User: How does a small protein grip a surface where greasy methionines lie among charged and polar side chains? My target is the copper chaperone PCu(A)C from Ignavibacteria, and the binder is a 94-residue helical minibinder.

Target sequence: MKKLILVLFTAGLVFSQTANKTQLSINDPWIRPAAQGANSAFFFQLENKGDKADTLIAVKFAHSEVVELHETFKKENDMMGMRAVKFVAVPAKGTVVFKPRDLHIMLIGLTKDVKIGDSYELKLVFKKAGEIKTKTVVRDMPKMK

Starting binder: SEKEEEEKEFLELAEKKGFSEEEKEILLKIFKAALAGKVDEEAMEKLEELSKKGSPKDPKYRALGDIAEAYFLLGDMPNFDKNLFFFFIEYLKQ

Predicted complex (target, then binder):
Amino acid sequence: MKKLILVLFTAGLVFSQTANKTQLSINDPWIRPAAQGANSAFFFQLENKGDKADTLIAVKFAHSEVVELHETFKKENDMMGMRAVKFVAVPAKGTVVFKPRDLHIMLIGLTKDVKIGDSYELKLVFKKAGEIKTKTVVRDMPKMK
Amino acid sequence: SEKEEEEKEFLELAEKKGFSEEEKEILLKIFKAALAGKVDEEAMEKLEELSKKGSPKDPKYRALGDIAEAYFLLGDMPNFDKNLFFFFIEYLKQ
Repeated sequence: MKKLILVLFTAGLVFSQTANKTQLSINDPWIRPAAQGANSAFFFQLENKGDKADTLIAVKFAHSEVVELHETFKKENDMMGMRAVKFVAVPAKGTVVFKPRDLHIMLIGLTKDVKIGDSYELKLVFKKAGEIKTKTVVRDMPKMK
Repeated sequence: SEKEEEEKEFLELAEKKGFSEEEKEILLKIFKAALAGKVDEEAMEKLEELSKKGSPKDPKYRALGDIAEAYFLLGDMPNFDKNLFFFFIEYLKQ
């Protein structure tokens, strides 16, 4: 009886956590290439198919000194600003897009070269769902000219 | 003139942020190009190289890296040259 009760309790907990994590999807994740010591950025589309909101509070990457959540915003008179944010809300039944000129994840002080053809793991940390791993590709950005 | 006043404000902000004479020269080249609606690619490459010489935990090296990254993030926007300039100035005022 104790072993059966423990198994049911453990199975229930694992199923509940798995169901919560599968309600959040990280779509089209990519990192721009950059040399060791430089900064890079991580982009993706974050979809919440669940009926409860969550909050992205951190991103972990093994190959940078600092990882921050950032936003780009327009000010009056066509001025642009960039700032770190402490969290990003992910509404129930909502989508949040991390793209150039908008929300993005700064990968600050790369500890190795990040090159096209490489693949990396990142961990998105949510207040409710916990850590969700994603595998990303390294992809070019258009040059400024 | 207005350009001379903006240049003086830039140099004062950069000095208050603790930038060296070499760093100020590079930043000023980027600033002057942005005001002329241009990108100084050589100066941007030098800025990125300087940002790699120290840890982003040092506010100066963090600032150099952030300015360089703004260049890449805004490069495909309409009015990119104006946006790079305002990012640059706004960041120095922080």

Expert: It has to cover nonpolar patches while leaving polar groups with partners or access to water. The structures here are computed, and every change in binding is a prediction rather than a measurement. I label target residues as such, and all others belong to the binder. Each candidate is compared with the parent, the best design so far.

User: What does K52A/L74M do?

Expert: The modelled interaction gets much stronger, and this candidate becomes the parent. In helix 3, A52 rests against target G37 and A38, as the lysine does. Loop residue L74 only grazes target T72, whereas M74 lies against target M80 and M82. E48 also gains a salt bridge to target R32, while E69 loses touch with target N39 and F87 with target M82. Flexible methionine plausibly suits the methionine patch, and alanine may cover the target loop more economically, but their contributions cannot be separated.

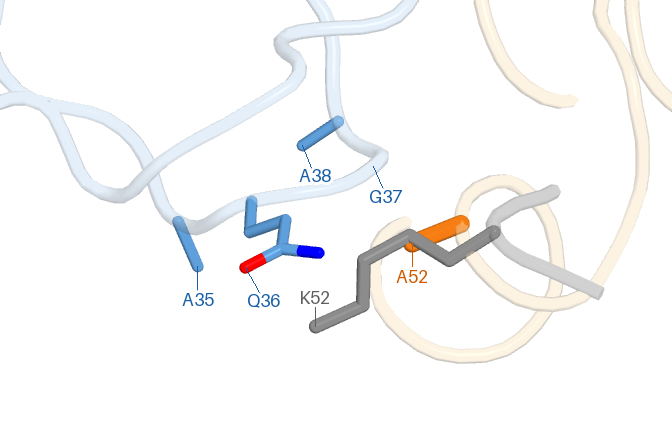
K52A beside target G37 and A38, with the old side chain gray, the new one orange and target residues blue. Dashes in these pictures mark polar contacts in a single prediction; the text goes by what most predictions agree on, which may be fewer bonds.

User: How about M77H/N83D?

Expert: It is predicted to weaken binding greatly. Loop residue M77 touches target M80 and R101, but histidine keeps only the arginine contact. In helix 5, D83 stays against target M79 and M80 but loses the hydrogen bond from N83 to the target M80 backbone. Aspartate lacks asparagine's amide donor, so both swaps may loosen the hold on that methionine.

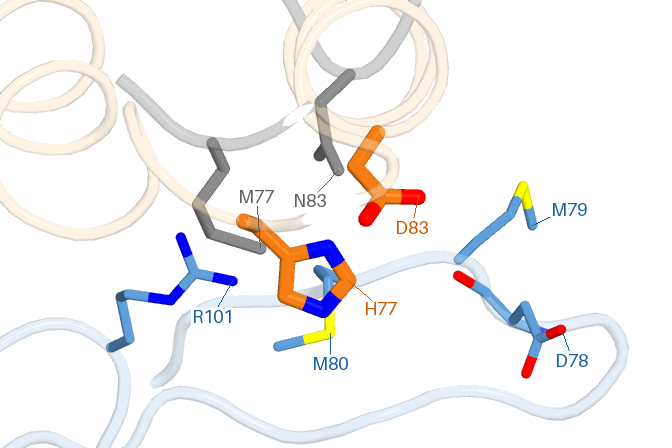
M77H and N83D near target M79, M80 and R101.

User: And A52N/D76W?

Expert: This pair is predicted to be severely damaging. In the parent, A52 meets target G37 and A38, while loop residue D76 forms a salt bridge with target R101 and a hydrogen bond to the target M144 backbone. The candidate has no reliable bound arrangement, so crowding by the larger side chains is only a guess.

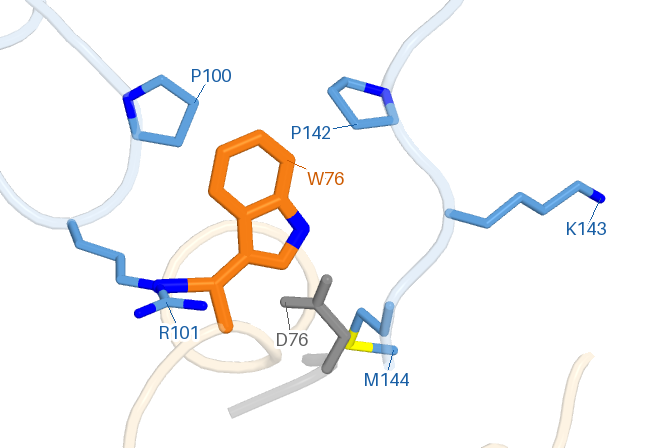
D76W with target P100, R101 and M144.

User: What happens with F72R/N83W?

Expert: Binding is predicted to weaken sharply. F72 in helix 4 normally lies against target R32, where an arginine could bring charge repulsion. Tryptophan replaces the small amide bonded to the target M80 backbone with a bulky ring. Either could hurt, but the binder's placement is too uncertain to assign new contacts.

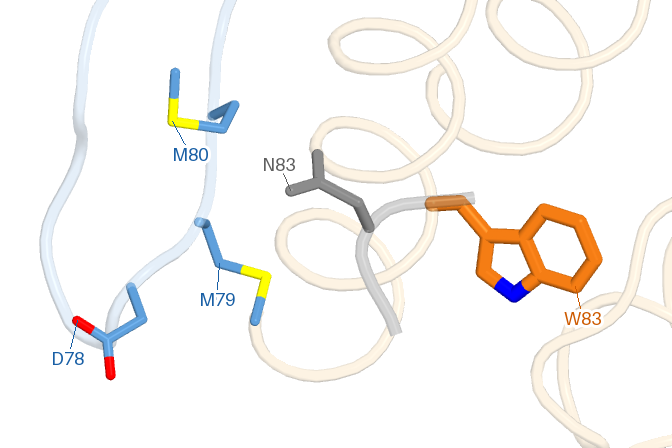
N83W laid onto the parent's pose, near target D78, M79 and M80.

User: What about E69S/F87M?

Expert: It is predicted to be highly beneficial, and both swaps pass into the new parent. In helix 4, E69 pairs with target R32 and touches target S40 and M106, whereas S69 hydrogen-bonds to target N39. Nearby F72 gains contact with target N39, S40 and A41, suggesting that the smaller residue lets the ring settle in. In helix 5, F87 only brushes target M80 and M87 has no lasting contact, so serine is the likelier contributor, though it is not tested alone. The gain comes despite E90 losing its salt bridge to target K75.

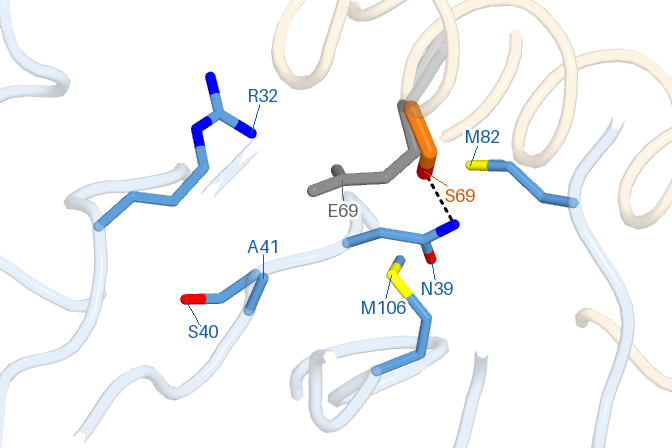
E69S among target R32, N39, S40 and M106.

User: How does M77N/L84N fare?

Expert: The modelled interaction gets weaker. Like histidine, asparagine at 77 keeps target R101 but loses target M80, again suggesting that a nonpolar side chain serves better there. Position 84 in helix 5 has no persistent target contact in either form, so any effect from it is probably on the binder's own fold.

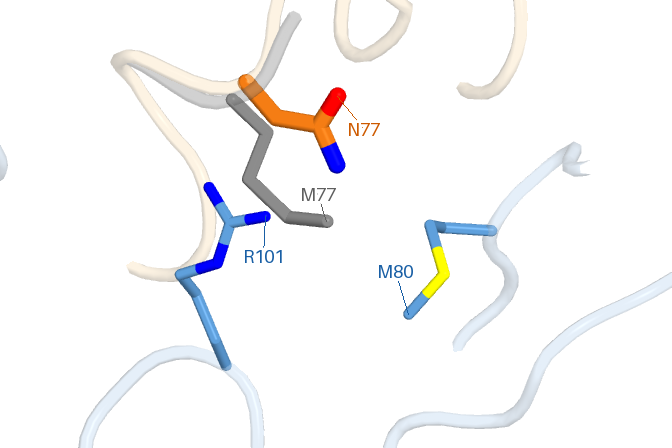
M77N beside target M80 and R101.

User: What does L11E/I26V change?

Expert: It is predicted to be neutral, so the parent stays. These positions, in helices 1 and 2, do not engage the target before or after the swaps. The salt bridge from E90 to target K75 returns without evident benefit, which suggests that it matters little.

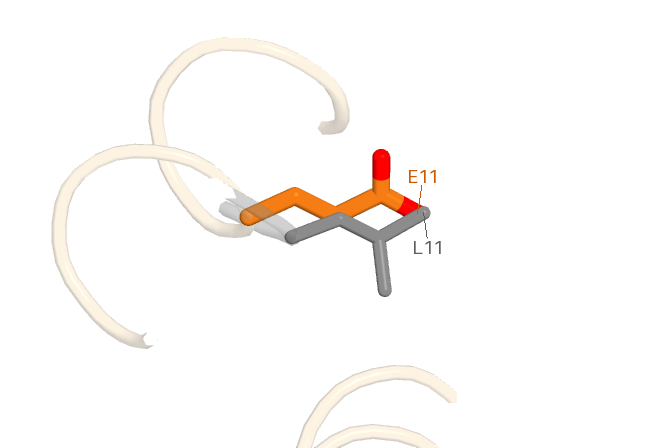
L11E, with no target residue close enough to be drawn.

User: And E48K/N83Y?

Expert: The prediction is strongly deleterious. E48 in helix 3 pairs with target R32 and touches target A38, so lysine would put like charges together. Tyrosine at 83 removes the amide that bonds to the target M80 backbone. Both explanations are inferences from the parent, because no dependable complex emerges for this candidate.

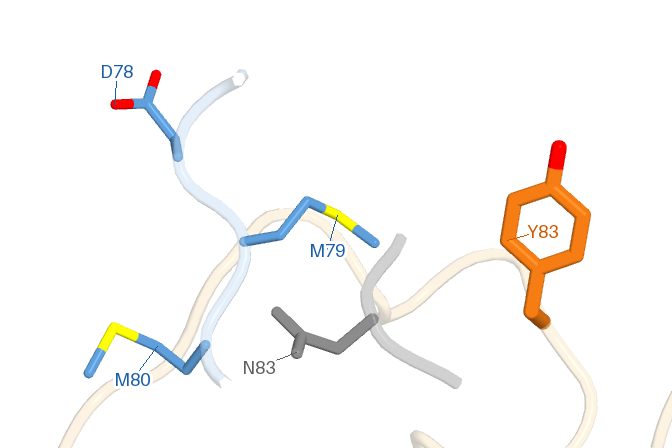
N83Y laid onto the parent's pose, beside target D78, M79 and M80.

User: What comes of E41D/A70T?

Expert: These swaps are predicted to be tolerated, with no advantage to carry forward. Position 41 in helix 3 stays off the interface, and position 70 in helix 4 just skims target M82 as either alanine or threonine. M74 picks up a contact with target T72, to no apparent effect.

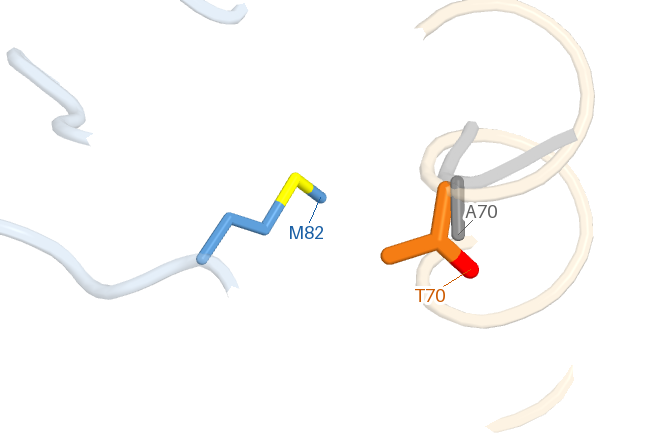
A70T next to target M82.

User: How about A52K/L73N?

Expert: This candidate is predicted to weaken binding. The restored lysine touches target G37 and A38, as alanine does. L73 in helix 4 nestles against target F43, M82 and H104, and its backbone bonds to that of target R101. Asparagine keeps target M82 and a bond to that backbone, and adds a hydrogen bond to target T72, but loses both rings. That lost nonpolar packing may outweigh the additions, which include F72 reaching target M106, and M77 and P78 reaching target M144. The lysine may contribute too.

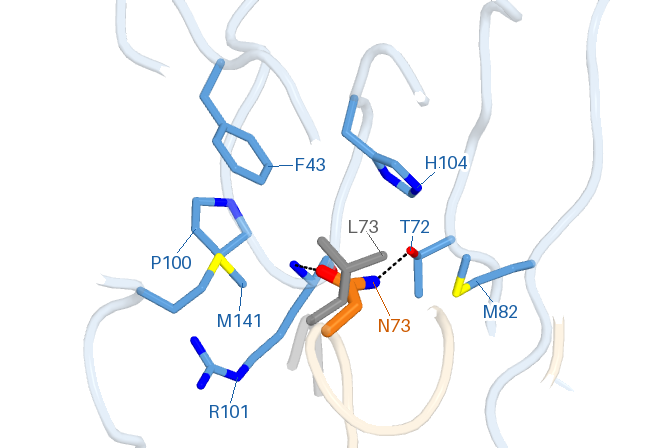
L73N among target F43, T72, M82, R101 and H104.

User: What about L73W/M77L?

Expert: The modelled interaction gets much weaker. L77 preserves the contacts with target M80 and R101. W73 keeps target F43 and H104, hydrogen-bonding to the latter, but leaves target M82 and spreads over target R32, N39, S40, A41, M106 and M141. Meanwhile F72 loses target N39, S40 and A41. Tryptophan appears to displace its neighbor, so a residue that touches more of the target need not improve the overall fit.

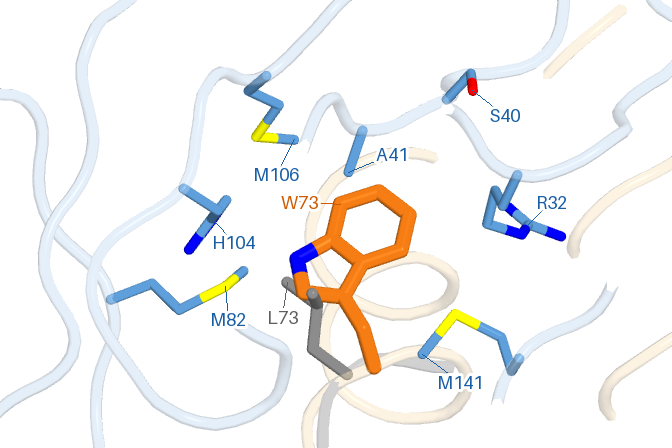
L73W with target R32, S40, A41, H104 and M106.

User: What is the effect of A52L/R62Y?

Expert: It is predicted to be very damaging. R62 in helix 4 forms a salt bridge with target E68 and leans on target I108. Tyrosine touches both, but offers a neutral hydrogen bond in place of the charge pair. L52 adds bulk without new partners beyond target G37 and A38, and P56 loses target G109. Lost attraction, a nudge from leucine or both could be responsible, and the regained pairing of E90 with target K75 does not compensate.

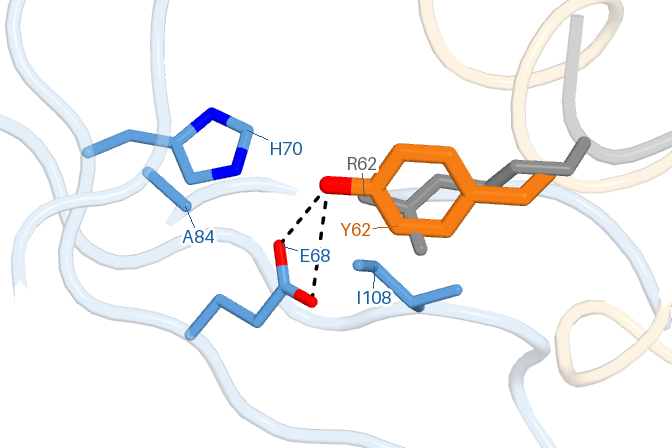
R62Y near target E68, H70 and I108.

User: And F72L/D76M?

Expert: Predicted binding weakens substantially. The F72 ring covers target R32, N39, S40, A41 and M141, while leucine reaches only the arginine. M76 keeps target M144 but cannot form the salt bridge to target R101, and N83 loses its hold on target M80. Removing the broad aromatic face is a plausible cause, although this pair does not isolate it.

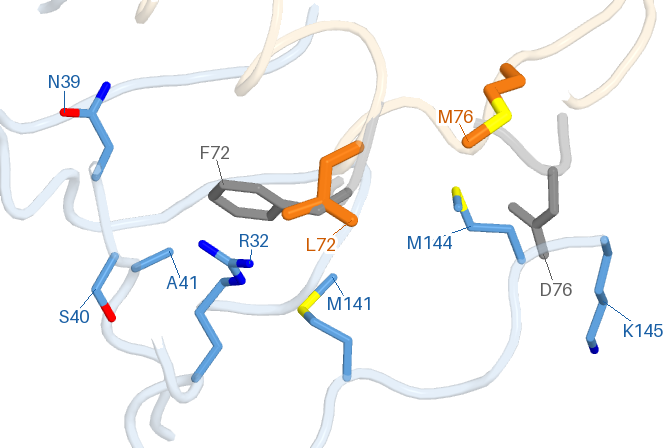
F72L and D76M with target R32, N39, A41, M141 and M144.

User: How does E41K/P56E do?

Expert: It is predicted to be deleterious. Position 41 remains out of contact. Loop residue P56 sits against target E65, I108 and G109, and glutamate retains only the isoleucine. S55 also loses its hydrogen bond to target E65, and R62 its contact with target I108. A flexible acid replacing rigid proline beside a target acid probably unsettles this edge.

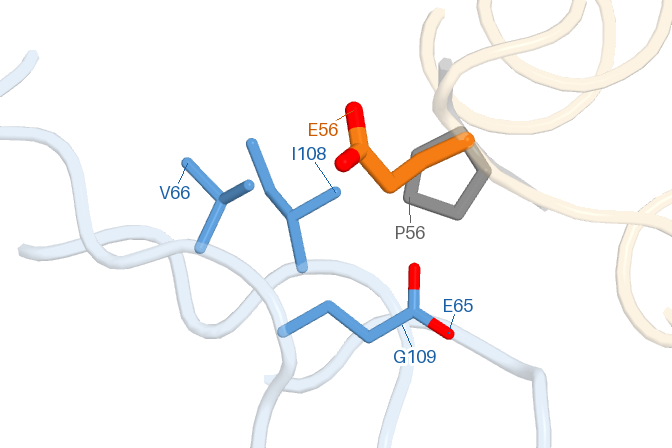
P56E beside target E65, I108 and G109.

User: What happens with E41N/D76N?

Expert: The modelled interaction is essentially unchanged, and the parent is kept. Position 41 again has no steady partner. D76 pairs with target R101 and rests on target M144, whereas N76 makes only glancing contact with those and target K143. That salt bridge therefore looks dispensable, and the earlier losses involving position 76 more likely reflect bulky replacements or the accompanying swaps.

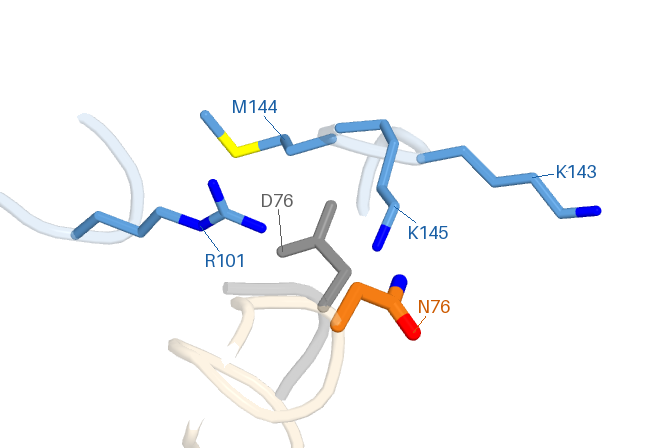
D76N near target R101, K143 and M144.

User: What about E48W/F72E?

Expert: A large weakening of binding is predicted. W48 touches target A38 and N39 but gives up the salt bridge to target R32. E72 forms its own bridge to that arginine, yet loses the ring's other contacts. A52 also loses target A38, and L73 loses target F43. Relocating the charge pair apparently cannot make up for the lost packing.

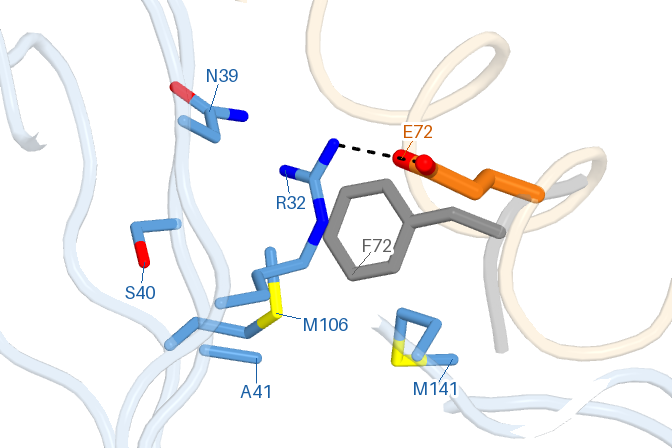
F72E among target R32, N39, S40, A41 and M141.

User: Which design comes out best overall?

Expert: The one carrying K52A/E69S/L74M/F87M, which is predicted to bind much more strongly than the start and has a confidently modelled interface.

Its sequence: SEKEEEEKEFLELAEKKGFSEEEKEILLKIFKAALAGKVDEEAMEKLEELSAKGSPKDPKYRALGDIASAYFLMGDMPNFDKNLFFMFIEYLKQ

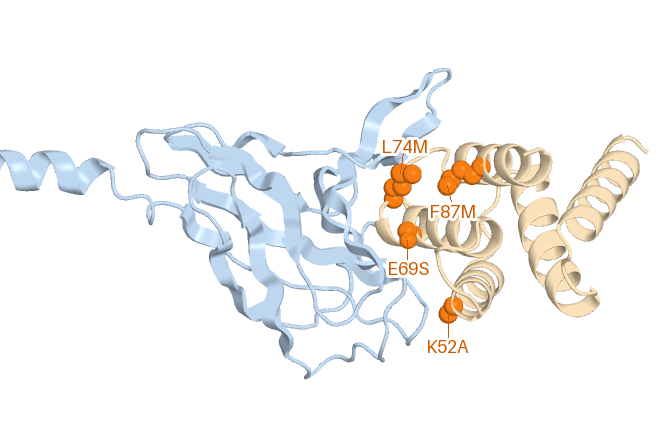
The whole final complex, with the target pale blue, the binder pale orange and side chains that differ from the start as orange spheres.

User: So what does this target want from a binder?

Expert: The predictions favor a nonpolar center with well-placed polar contacts around it, though paired swaps make each assignment an inference. At the center, they favor aromatic F72 over target R32 and N39 to A41, medium-sized L73 against target F43, M82 and H104, and small, polar S69 bonded to target N39. Around target M80, they favor flexible nonpolar side chains at 74 and 77, plus a compact amide at 83 to bond with its backbone. Elsewhere, they favor acidic E48 facing target R32, basic R62 facing target E68, small A52 against target G37 and A38, and P56 beside target I108.

They disfavor shrinking or charging 72, making 73 bulky or polar, making 77 polar, putting an acid at 56 or 83, and adding large rings at 83. The charges at 48 and 62 look worth keeping, whereas the salt bridges from 69, 76 and 90 appear expendable.